Student: How can a small protein fit a surface where arginines and histidines sit among aromatic rings and prolines, so that polar groups need partners and greasy ones need cover? The target is a WbuC family cupin fold metalloprotein from Bradyrhizobium, and the design is a 64-residue minibinder.

Target sequence: MGSSSSNEAGRRRPTSLRAQNPEVYYSDDAIVTADDATIAELKRIAAGNPRLRSRLCTHPDPASSLHEMLIVHHREAYVRPHKHLGKPESFHVIEGTAQVVIFEDDGRIREVLEMAPYGQGKRCYYRMPEKVFHSILITSEWLVFHETTAGPFDPSRTAFPDWAPDGSDAAAVQDYVTRTGALAAEHLAKQ

Starting binder: SERERIRDEFERLAAGLSPDKFNPDNPDDAKTMNRMYALEDEAKRLGFDDPAFSAGAFFMQFFI

Backbone model:
Amino acid sequence: MGSSSSNEAGRRRPTSLRAQNPEVYYSDDAIVTADDATIAELKRIAAGNPRLRSRLCTHPDPASSLHEMLIVHHREAYVRPHKHLGKPESFHVIEGTAQVVIFEDDGRIREVLEMAPYGQGKRCYYRMPEKVFHSILITSEWLVFHETTAGPFDPSRTAFPDWAPDGSDAAAVQDYVTRTGALAAEHLAKQ
Amino acid sequence: SERERIRDEFERLAAGLSPDKFNPDNPDDAKTMNRMYALEDEAKRLGFDDPAFSAGAFFMQFFI
């Protein structure tokens, strides 16, 4: 009942959200913040997208040297296994739960990180160096997280492995996600 | 106009890409990507900066 003070939300200015495209938003605010209403709007946007995701880039533009993004995925969003070349990433769970699957280069599971917001007995944060294949298996209806990485943005610095499907074949994706989920659960049971 | 020419070509190239299938290691995808960045650079050289055809912002939606 009293988790938030009355009228607190009524005194805050809404966070500016400016669409660059259906999945990518920027803010015109000098100091960028996010509250429950910001996250709710990003979820609404994500639900209307074919890939069921959206992001607020809090950095000014893709040429920025530091990229900080609030990212929203629906449970059914496919996070294609990938690795970054020449940059690390950090990842902080704001809402929801996920299993971050770390792969060897050949697609075997190296490690599974059970992720949840701070205070729920799981990891809430990781920093990953470059050249590590990973994917996210979302276990809540929504996953909301903050990601930080180095810019400038260069799409050629992302590599996808041959052993995982791209997103174009829904049946192949479903089979892969189901199998990977079973293997991840098996991996976790043996730790 | 030059602005319209650049915008039309950028949008045509963008429409030919699939965010689900895009792979920067695929030669055809890389060629399209490089052309879209070149169009953005051309727009800047011509003195207009239109966020509607920022290649970086477009490609960010393809990745986490």
């Amino acid at each position: 009942m009293g988790s938030s003070s009355s009228n607190e939300a009524g005194r805050r200015r809404p966070t500016s959200l400016r669409a660059q495209n259906p999945e990518v938003y920027y803010s015109d605010d000098a100091i960028v913040t996010a509250d429950d209403a910001t996250i709710a709007e990003l979820k609404r946007i994500a639900a209307g997208n074919p890939r069921l995701r959206s992001r607020l880039c809090t950095h000014p533009d893709p040429a920025s040297s530091l990229h900080e993004m609030l990212i929203v995925h629906h449970r059914e969003a496919y996070v294609r296994p990938h690795k970054h070349l020449g940059k690390p990433e950090s990842f902080h769970v704001i809402e929801g739960t996920a299993q971050v699957v770390i792969f060897e280069d050949d697609g075997r599971i190296r490690e599974v990180l059970e992720m949840a917001p701070y205070g729920q007995g799981k990891r809430c944060y990781y920093r990953m160096p470059e050249k590590v294949f990973h994917s996210i298996l979302i276990t809540s209806e929504w996953l909301v997280f903050h990601e930080t990485t180095a810019g400038p943005f260069d799409p050629s610095r992302t590599a996808f492995p041959d052993w995982a499907p791209d997103g174009s074949d829904a049946a192949a994706v479903q089979d892969y996600v189901t199998r990977t989920g079973a293997l991840a659960a098996e991996h976790l049971a043996k730790q | 106009s030059e602005r319209e020419r650049i915008r039309d070509e950028f949008e045509r190239l963008a429409a030919g890409l699939s965010p689900d299938k895009f792979n920067p290691d695929n030669p055809d995808d890389a060629k399209t990507m490089n052309r879209m960045y070149a169009l953005e650079d051309e727009a800047k050289r011509l003195g207009f900066d239109d966020p509607a055809f920022s290649a970086g912002a477009f490609f960010m939606q393809f990745f986490i």

Tutor: We can examine that through mutations in the binder, each step made on the best design so far and compared with it. All structures and binding effects here are computed predictions, not experimental observations.

Student: What happens with aspartate 20 to alanine, lysine 21 to glutamate, methionine 60 to tryptophan and phenylalanine 63 to leucine?

Tutor: The variant is predicted to bind far worse and cannot be placed reliably. Originally, loop residues Asp20 and Lys21 lie against the target's Asp166 to Ser168 stretch, while Met60 in helix 3 and Phe63 just beyond it share the target's Phe153. Both patches change together, so neither takes the blame alone.

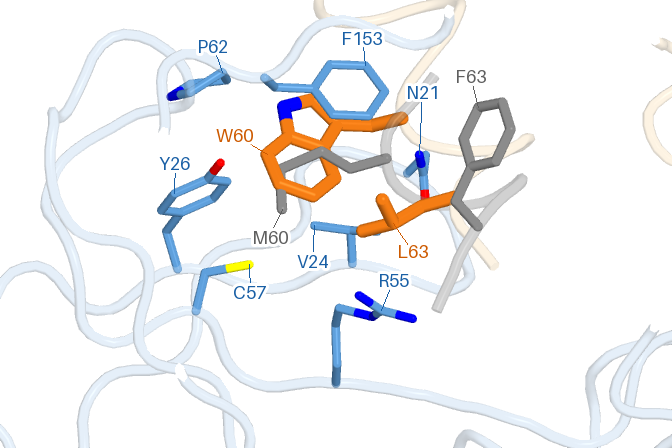
Methionine 60 to tryptophan and phenylalanine 63 to leucine near target Arg55 and Phe153, with old side chains gray, new ones orange and target residues blue. The close-ups each come from a single predicted structure, whose polar contacts are dashed; only those that persist from model to model count as bonds in the text.

Student: And methionine 33 to serine with phenylalanine 58 to asparagine?

Tutor: The modelled interface deteriorates sharply, leaving no dependable pose. Met33 in helix 2 rests on target Pro155, while Phe58 only grazes target Asn21. Smaller polar groups may sacrifice nonpolar packing, either against the target or within the binder.

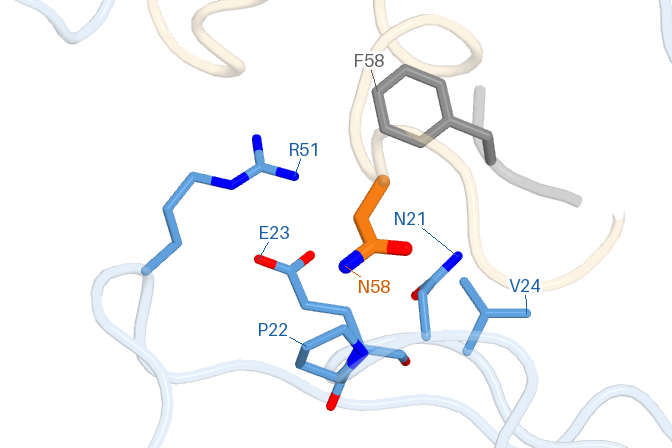
Phenylalanine 58 to asparagine, overlaid on the earlier pose near target Asn21 and Glu23.

Student: What about phenylalanine 22 to tyrosine and phenylalanine 62 to aspartate?

Tutor: That pair is far inferior by the score, and its placement is uncertain. Phe22 hydrogen-bonds to target Arg80 through its backbone, and Phe62 merely brushes target Arg51 and Arg53. Those contacts do not explain so large a loss.

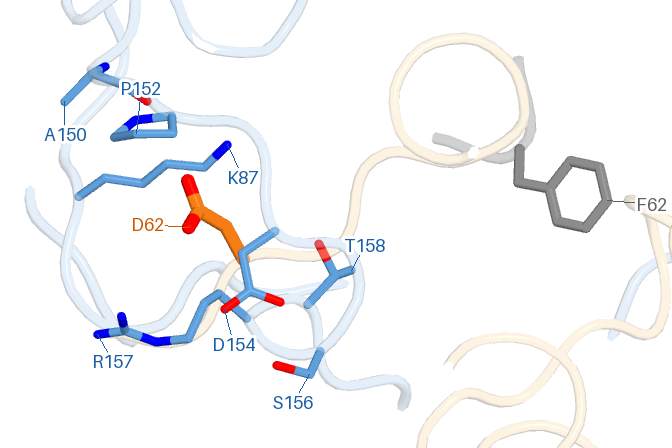
Phenylalanine 62 to aspartate, overlaid on the earlier pose with target Lys87 and Asp154.

Student: Suppose we take proline 19 to glutamate, aspartate 20 to tyrosine, serine 54 to valine and methionine 60 to threonine?

Tutor: Predicted binding is much worse, with no trustworthy complex. Pro19 normally leans on target Arg51, and Met60 reaches target Cys57, Pro62 and Phe153. Threonine may be too short for that space, though the other mutations could matter as much.

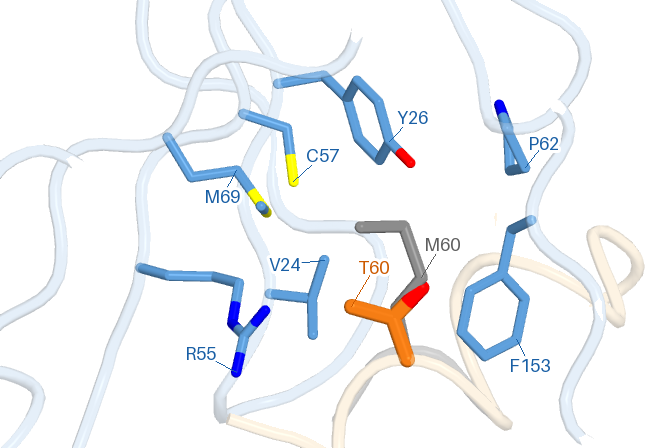
Methionine 60 to threonine among target Cys57, Pro62 and Phe153.

Student: How do aspartate 20 to alanine and phenylalanine 62 to lysine fare?

Tutor: The modelled interaction gets far weaker, and the pose is unresolved. Lysine might be repelled by target Arg51 and Arg53, but the variant with aspartate here also loses. Removing the ring is a possible common cause, although neither step isolates it.

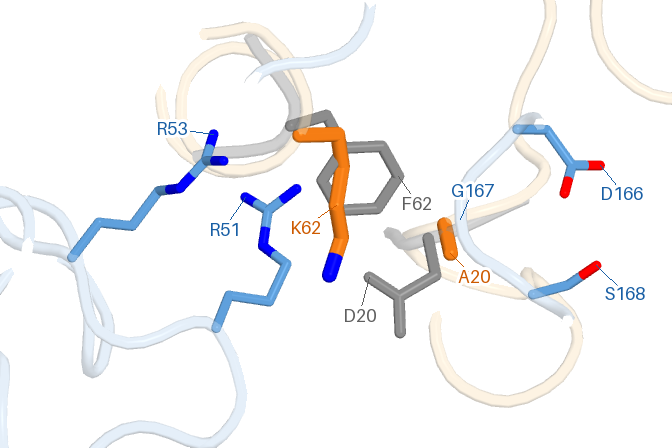
Aspartate 20 to alanine and phenylalanine 62 to lysine, with target Arg51, Arg53 and Gly167.

Student: And phenylalanine 59 to valine with methionine 60 to arginine?

Tutor: This is predicted to bind much worse, without a credible pose. Both original helix 3 residues lie against target Phe153, and Phe59 also meets target Pro155. Shrinking one and charging the other plausibly suits this nonpolar patch poorly.

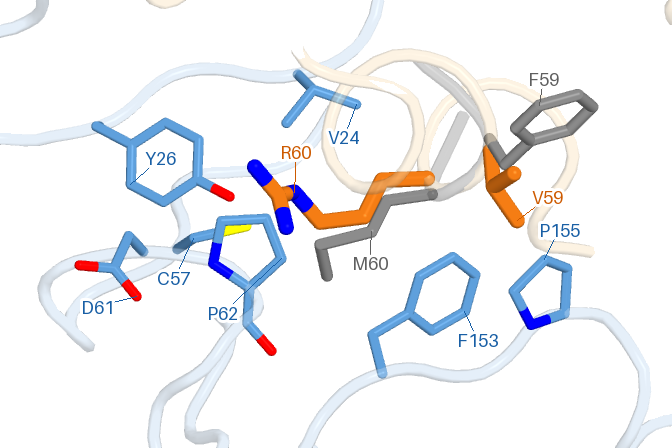
Phenylalanine 59 to valine and methionine 60 to arginine, overlaid on the earlier pose near target Phe153 and Pro155.

Student: What of proline 19 to aspartate, aspartate 20 to leucine, proline 24 to threonine and phenylalanine 63 to valine?

Tutor: By the score it is far inferior, and no reliable arrangement emerges. Pro24 and Phe63 both cover target Pro155 and Phe160. Valine offers less surface, and removing two prolines may loosen the binder's loop. The starting design remains our base.

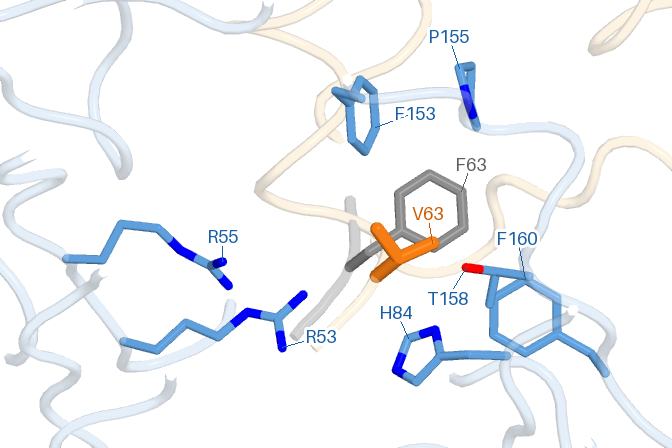
Phenylalanine 63 to valine beside target Phe153, Pro155 and Phe160.

Student: What follows from lysine 21 to arginine and alanine 57 to serine?

Tutor: The modelled interface improves, and both mutations carry forward. Arg21 keeps lysine's contacts with target Asp166 and Ser168. Ser57 in helix 3 adds packing and a hydrogen bond to target Tyr26, while Met60 trades target Cys57 for Arg55. The new hydroxyl is a plausible contributor, but its effect cannot be separated from the arginine's.

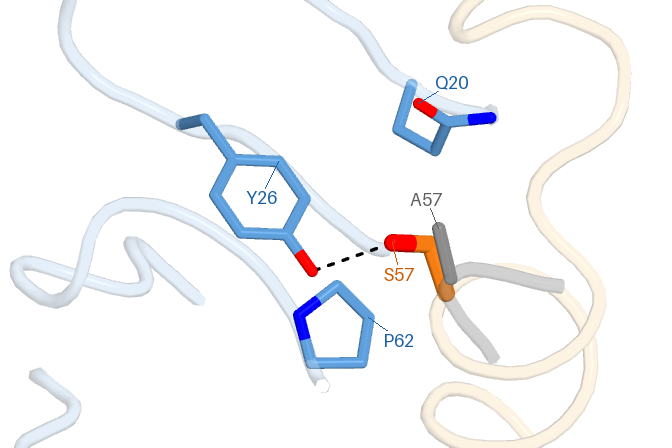
Alanine 57 to serine near target Gln20, Tyr26 and Pro62.

Student: Then proline 19 to leucine, aspartate 20 to glutamate, phenylalanine 58 to tyrosine and phenylalanine 63 to isoleucine?

Tutor: The modelled interaction gets weaker. Leu19 lacks proline's backbone hydrogen bond to target Arg51. Ile63 gains a backbone bond to target Arg53 but gives up the ring's contacts with target Pro155, Thr158 and Phe160. The losses may outweigh the gains.

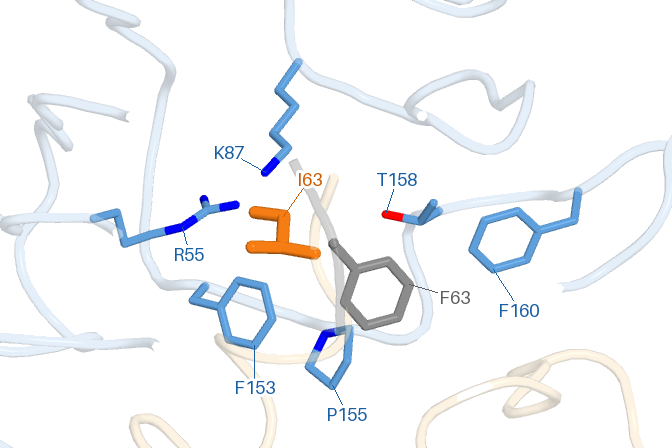
Phenylalanine 63 to isoleucine with target Arg55, Pro155 and Phe160.

Student: How about threonine 32 to alanine, serine 54 to glutamate, methionine 60 to tyrosine and glutamine 61 to leucine?

Tutor: This is predicted to bind better and becomes the best design so far. Tyr60 retains target Phe153, adds packing against target Tyr26, Cys57 and Pro62, and hydrogen-bonds to target His59 and His67. A ring tipped with a hydroxyl seems suited to this partly greasy, partly polar pocket. Leu61 keeps glutamine's contacts, and Ala32 and Glu54 make no lasting ones. That points toward tyrosine without proving it responsible.

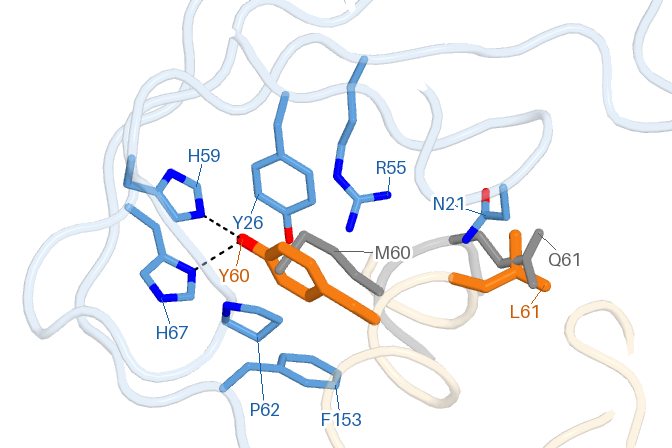
Methionine 60 to tyrosine and glutamine 61 to leucine, with target Asn21, His59, His67 and Phe153.

Student: And methionine 33 to aspartate with tyrosine 60 to arginine?

Tutor: The modelled interface deteriorates greatly, and the binder has no convincing position. Aspartate puts charge where Met33 covers target Pro155 and Ser156, and arginine probably cannot reproduce tyrosine's fit beside the target histidines.

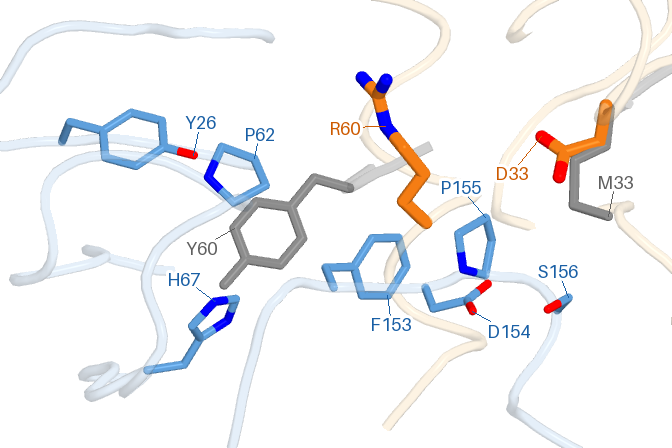
Methionine 33 to aspartate and tyrosine 60 to arginine, overlaid on the earlier pose near target His67 and Pro155.

Student: What about arginine 21 to lysine, serine 57 to alanine, tyrosine 60 to methionine and leucine 61 to glutamine?

Tutor: These reversions are far inferior by the score. Met60 touches target Val24 and Phe153 but lacks the histidine bonds, and Phe63 loses its packing against target Arg55, Met69 and Glu147. Ala32 and Glu54 remain, so they alone cannot sustain the predicted gains.

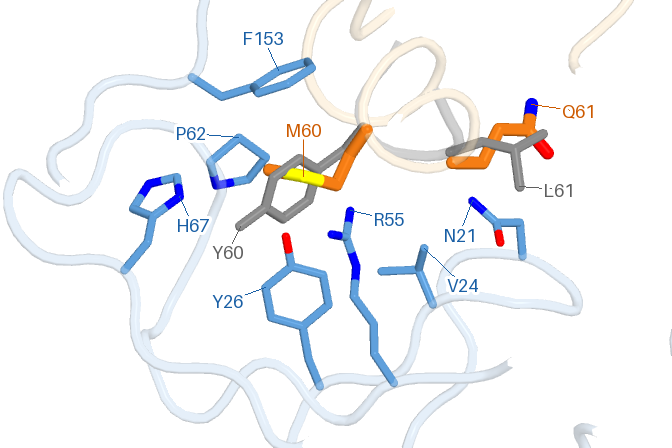
Tyrosine 60 to methionine and leucine 61 to glutamine, with target Val24, His67 and Phe153.

Student: And phenylalanine 22 to tyrosine with isoleucine 64 to arginine?

Tutor: Binding is predicted to be far worse, with no secure pose. The binder's terminal Ile64 sits against target Arg80, His82 and Phe160, where another positive charge may be unwelcome. However, Tyr22 also appears in an earlier losing variant and could contribute.

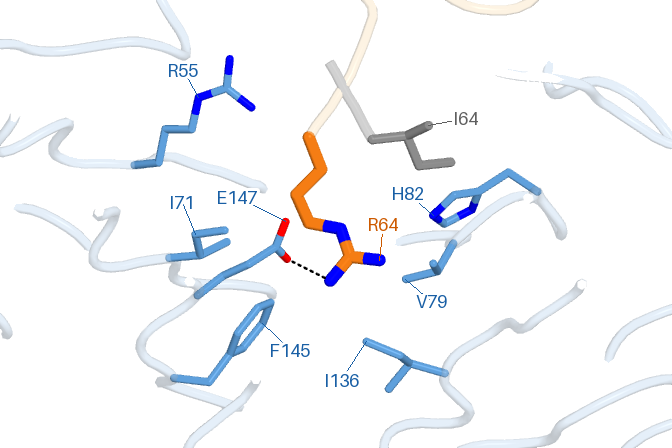
Isoleucine 64 to arginine near target Arg55, Val79 and His82.

Student: What comes of aspartate 20 to leucine, asparagine 23 to valine, glycine 56 to glutamine and serine 57 to methionine?

Tutor: The modelled interaction becomes much weaker, and its geometry is uncertain. Asp20 lies against target Arg51, and Asn23 against target Phe160, while Gly56 and Ser57 skim target Pro62. Lost charge in the loop or crowding along helix 3 could be responsible.

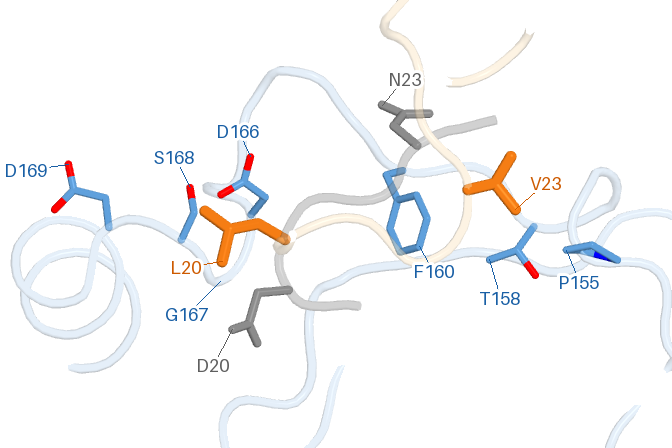
Aspartate 20 to leucine and asparagine 23 to valine, overlaid on the earlier pose near target Phe160 and Gly167.

Student: How about aspartate 20 to asparagine and arginine 21 to lysine?

Tutor: Although chemically conservative, the pair is predicted to bind far worse. Asn20 keeps the backbone bond to target Gly167 but loses target Arg51, perhaps because the negative charge is gone. Lys21 still meets target Asp166. Farther away, Ile64 loses contact with target Arg80 and its backbone bond to target His84, so the cause may not be purely local.

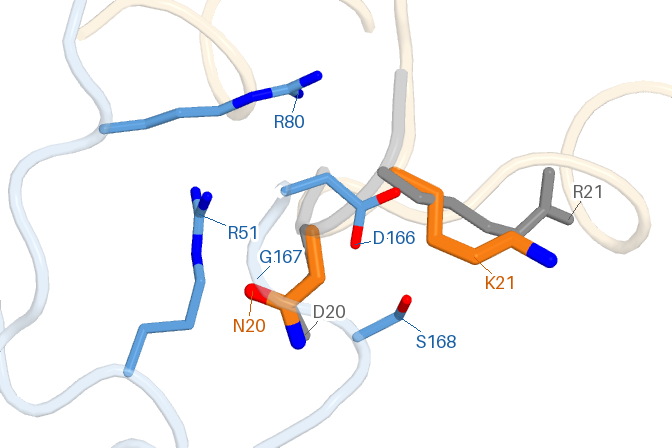
Aspartate 20 to asparagine and arginine 21 to lysine, beside target Arg51, Asp166 and Gly167.

Student: And arginine 21 to threonine, proline 24 to methionine, tyrosine 37 to tryptophan and isoleucine 64 to tyrosine?

Tutor: The modelled interface deteriorates markedly. Met24 loses proline's contact with target Phe160, and Trp37 scarcely reaches target Pro155, which Tyr37 covers. Tyr64 picks up target Arg53 but loses target Arg80 and His84. Bigger side chains apparently need not pack better.

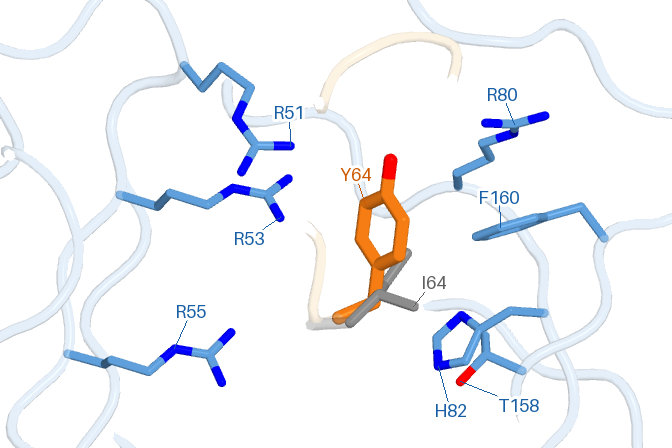
Isoleucine 64 to tyrosine among target Arg53, Arg80, His82 and Phe160.

Student: What happens with alanine 55 to proline and glycine 56 to aspartate?

Tutor: The result is inferior by the score. Pro55, like alanine, has no steady target contact, while Asp56 settles against target Pro62. Phe63 gains a backbone bond to target Arg55 but loses packing there and on target Met69 and Glu147. Altering this end of helix 3 may shift the tail beyond it.

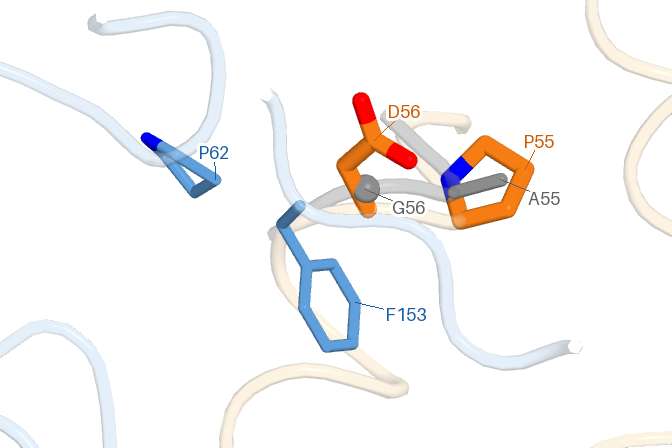
Alanine 55 to proline and glycine 56 to aspartate, with target Pro62 and Phe153.

Student: Which design is best overall?

Tutor: The one carrying Arg21, Ala32, Glu54, Ser57, Tyr60 and Leu61, which is predicted to bind far better than the start and has a confidently modelled interface.

Its sequence: SERERIRDEFERLAAGLSPDRFNPDNPDDAKAMNRMYALEDEAKRLGFDDPAFEAGSFFYLFFI

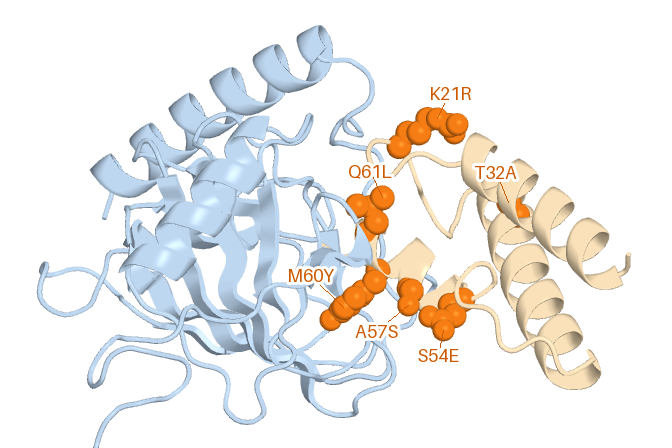
The final complex, with the target pale blue, the binder pale orange and side chains that differ from the start as orange spheres.

Student: So what does this target want from a binder?

Tutor: The predictions favor tyrosine at binder position 60, its ring against target Tyr26, Pro62 and Phe153 and its hydroxyl within reach of target His59 and His67. They also favor an aromatic Phe63 and an aliphatic Ile64 in the tail, with Met33, Tyr37 and Phe59 supplying nonpolar cover for target Pro155.

In the binder's loop, they favor prolines at 19 and 24, an acidic Asp20 beside target Arg51, and Arg21 beside target Asp166. Backbone hydrogen bonds to target Arg51, Arg80 and Gly167 suggest that the loop's shape matters alongside its charges.

They disfavor variants that put charge at binder positions 33, 60, 62 or 64, strip the rings from 59, 62 or 63, or enlarge Gly56. Because every step combines mutations, each of these preferences remains an inference from the group.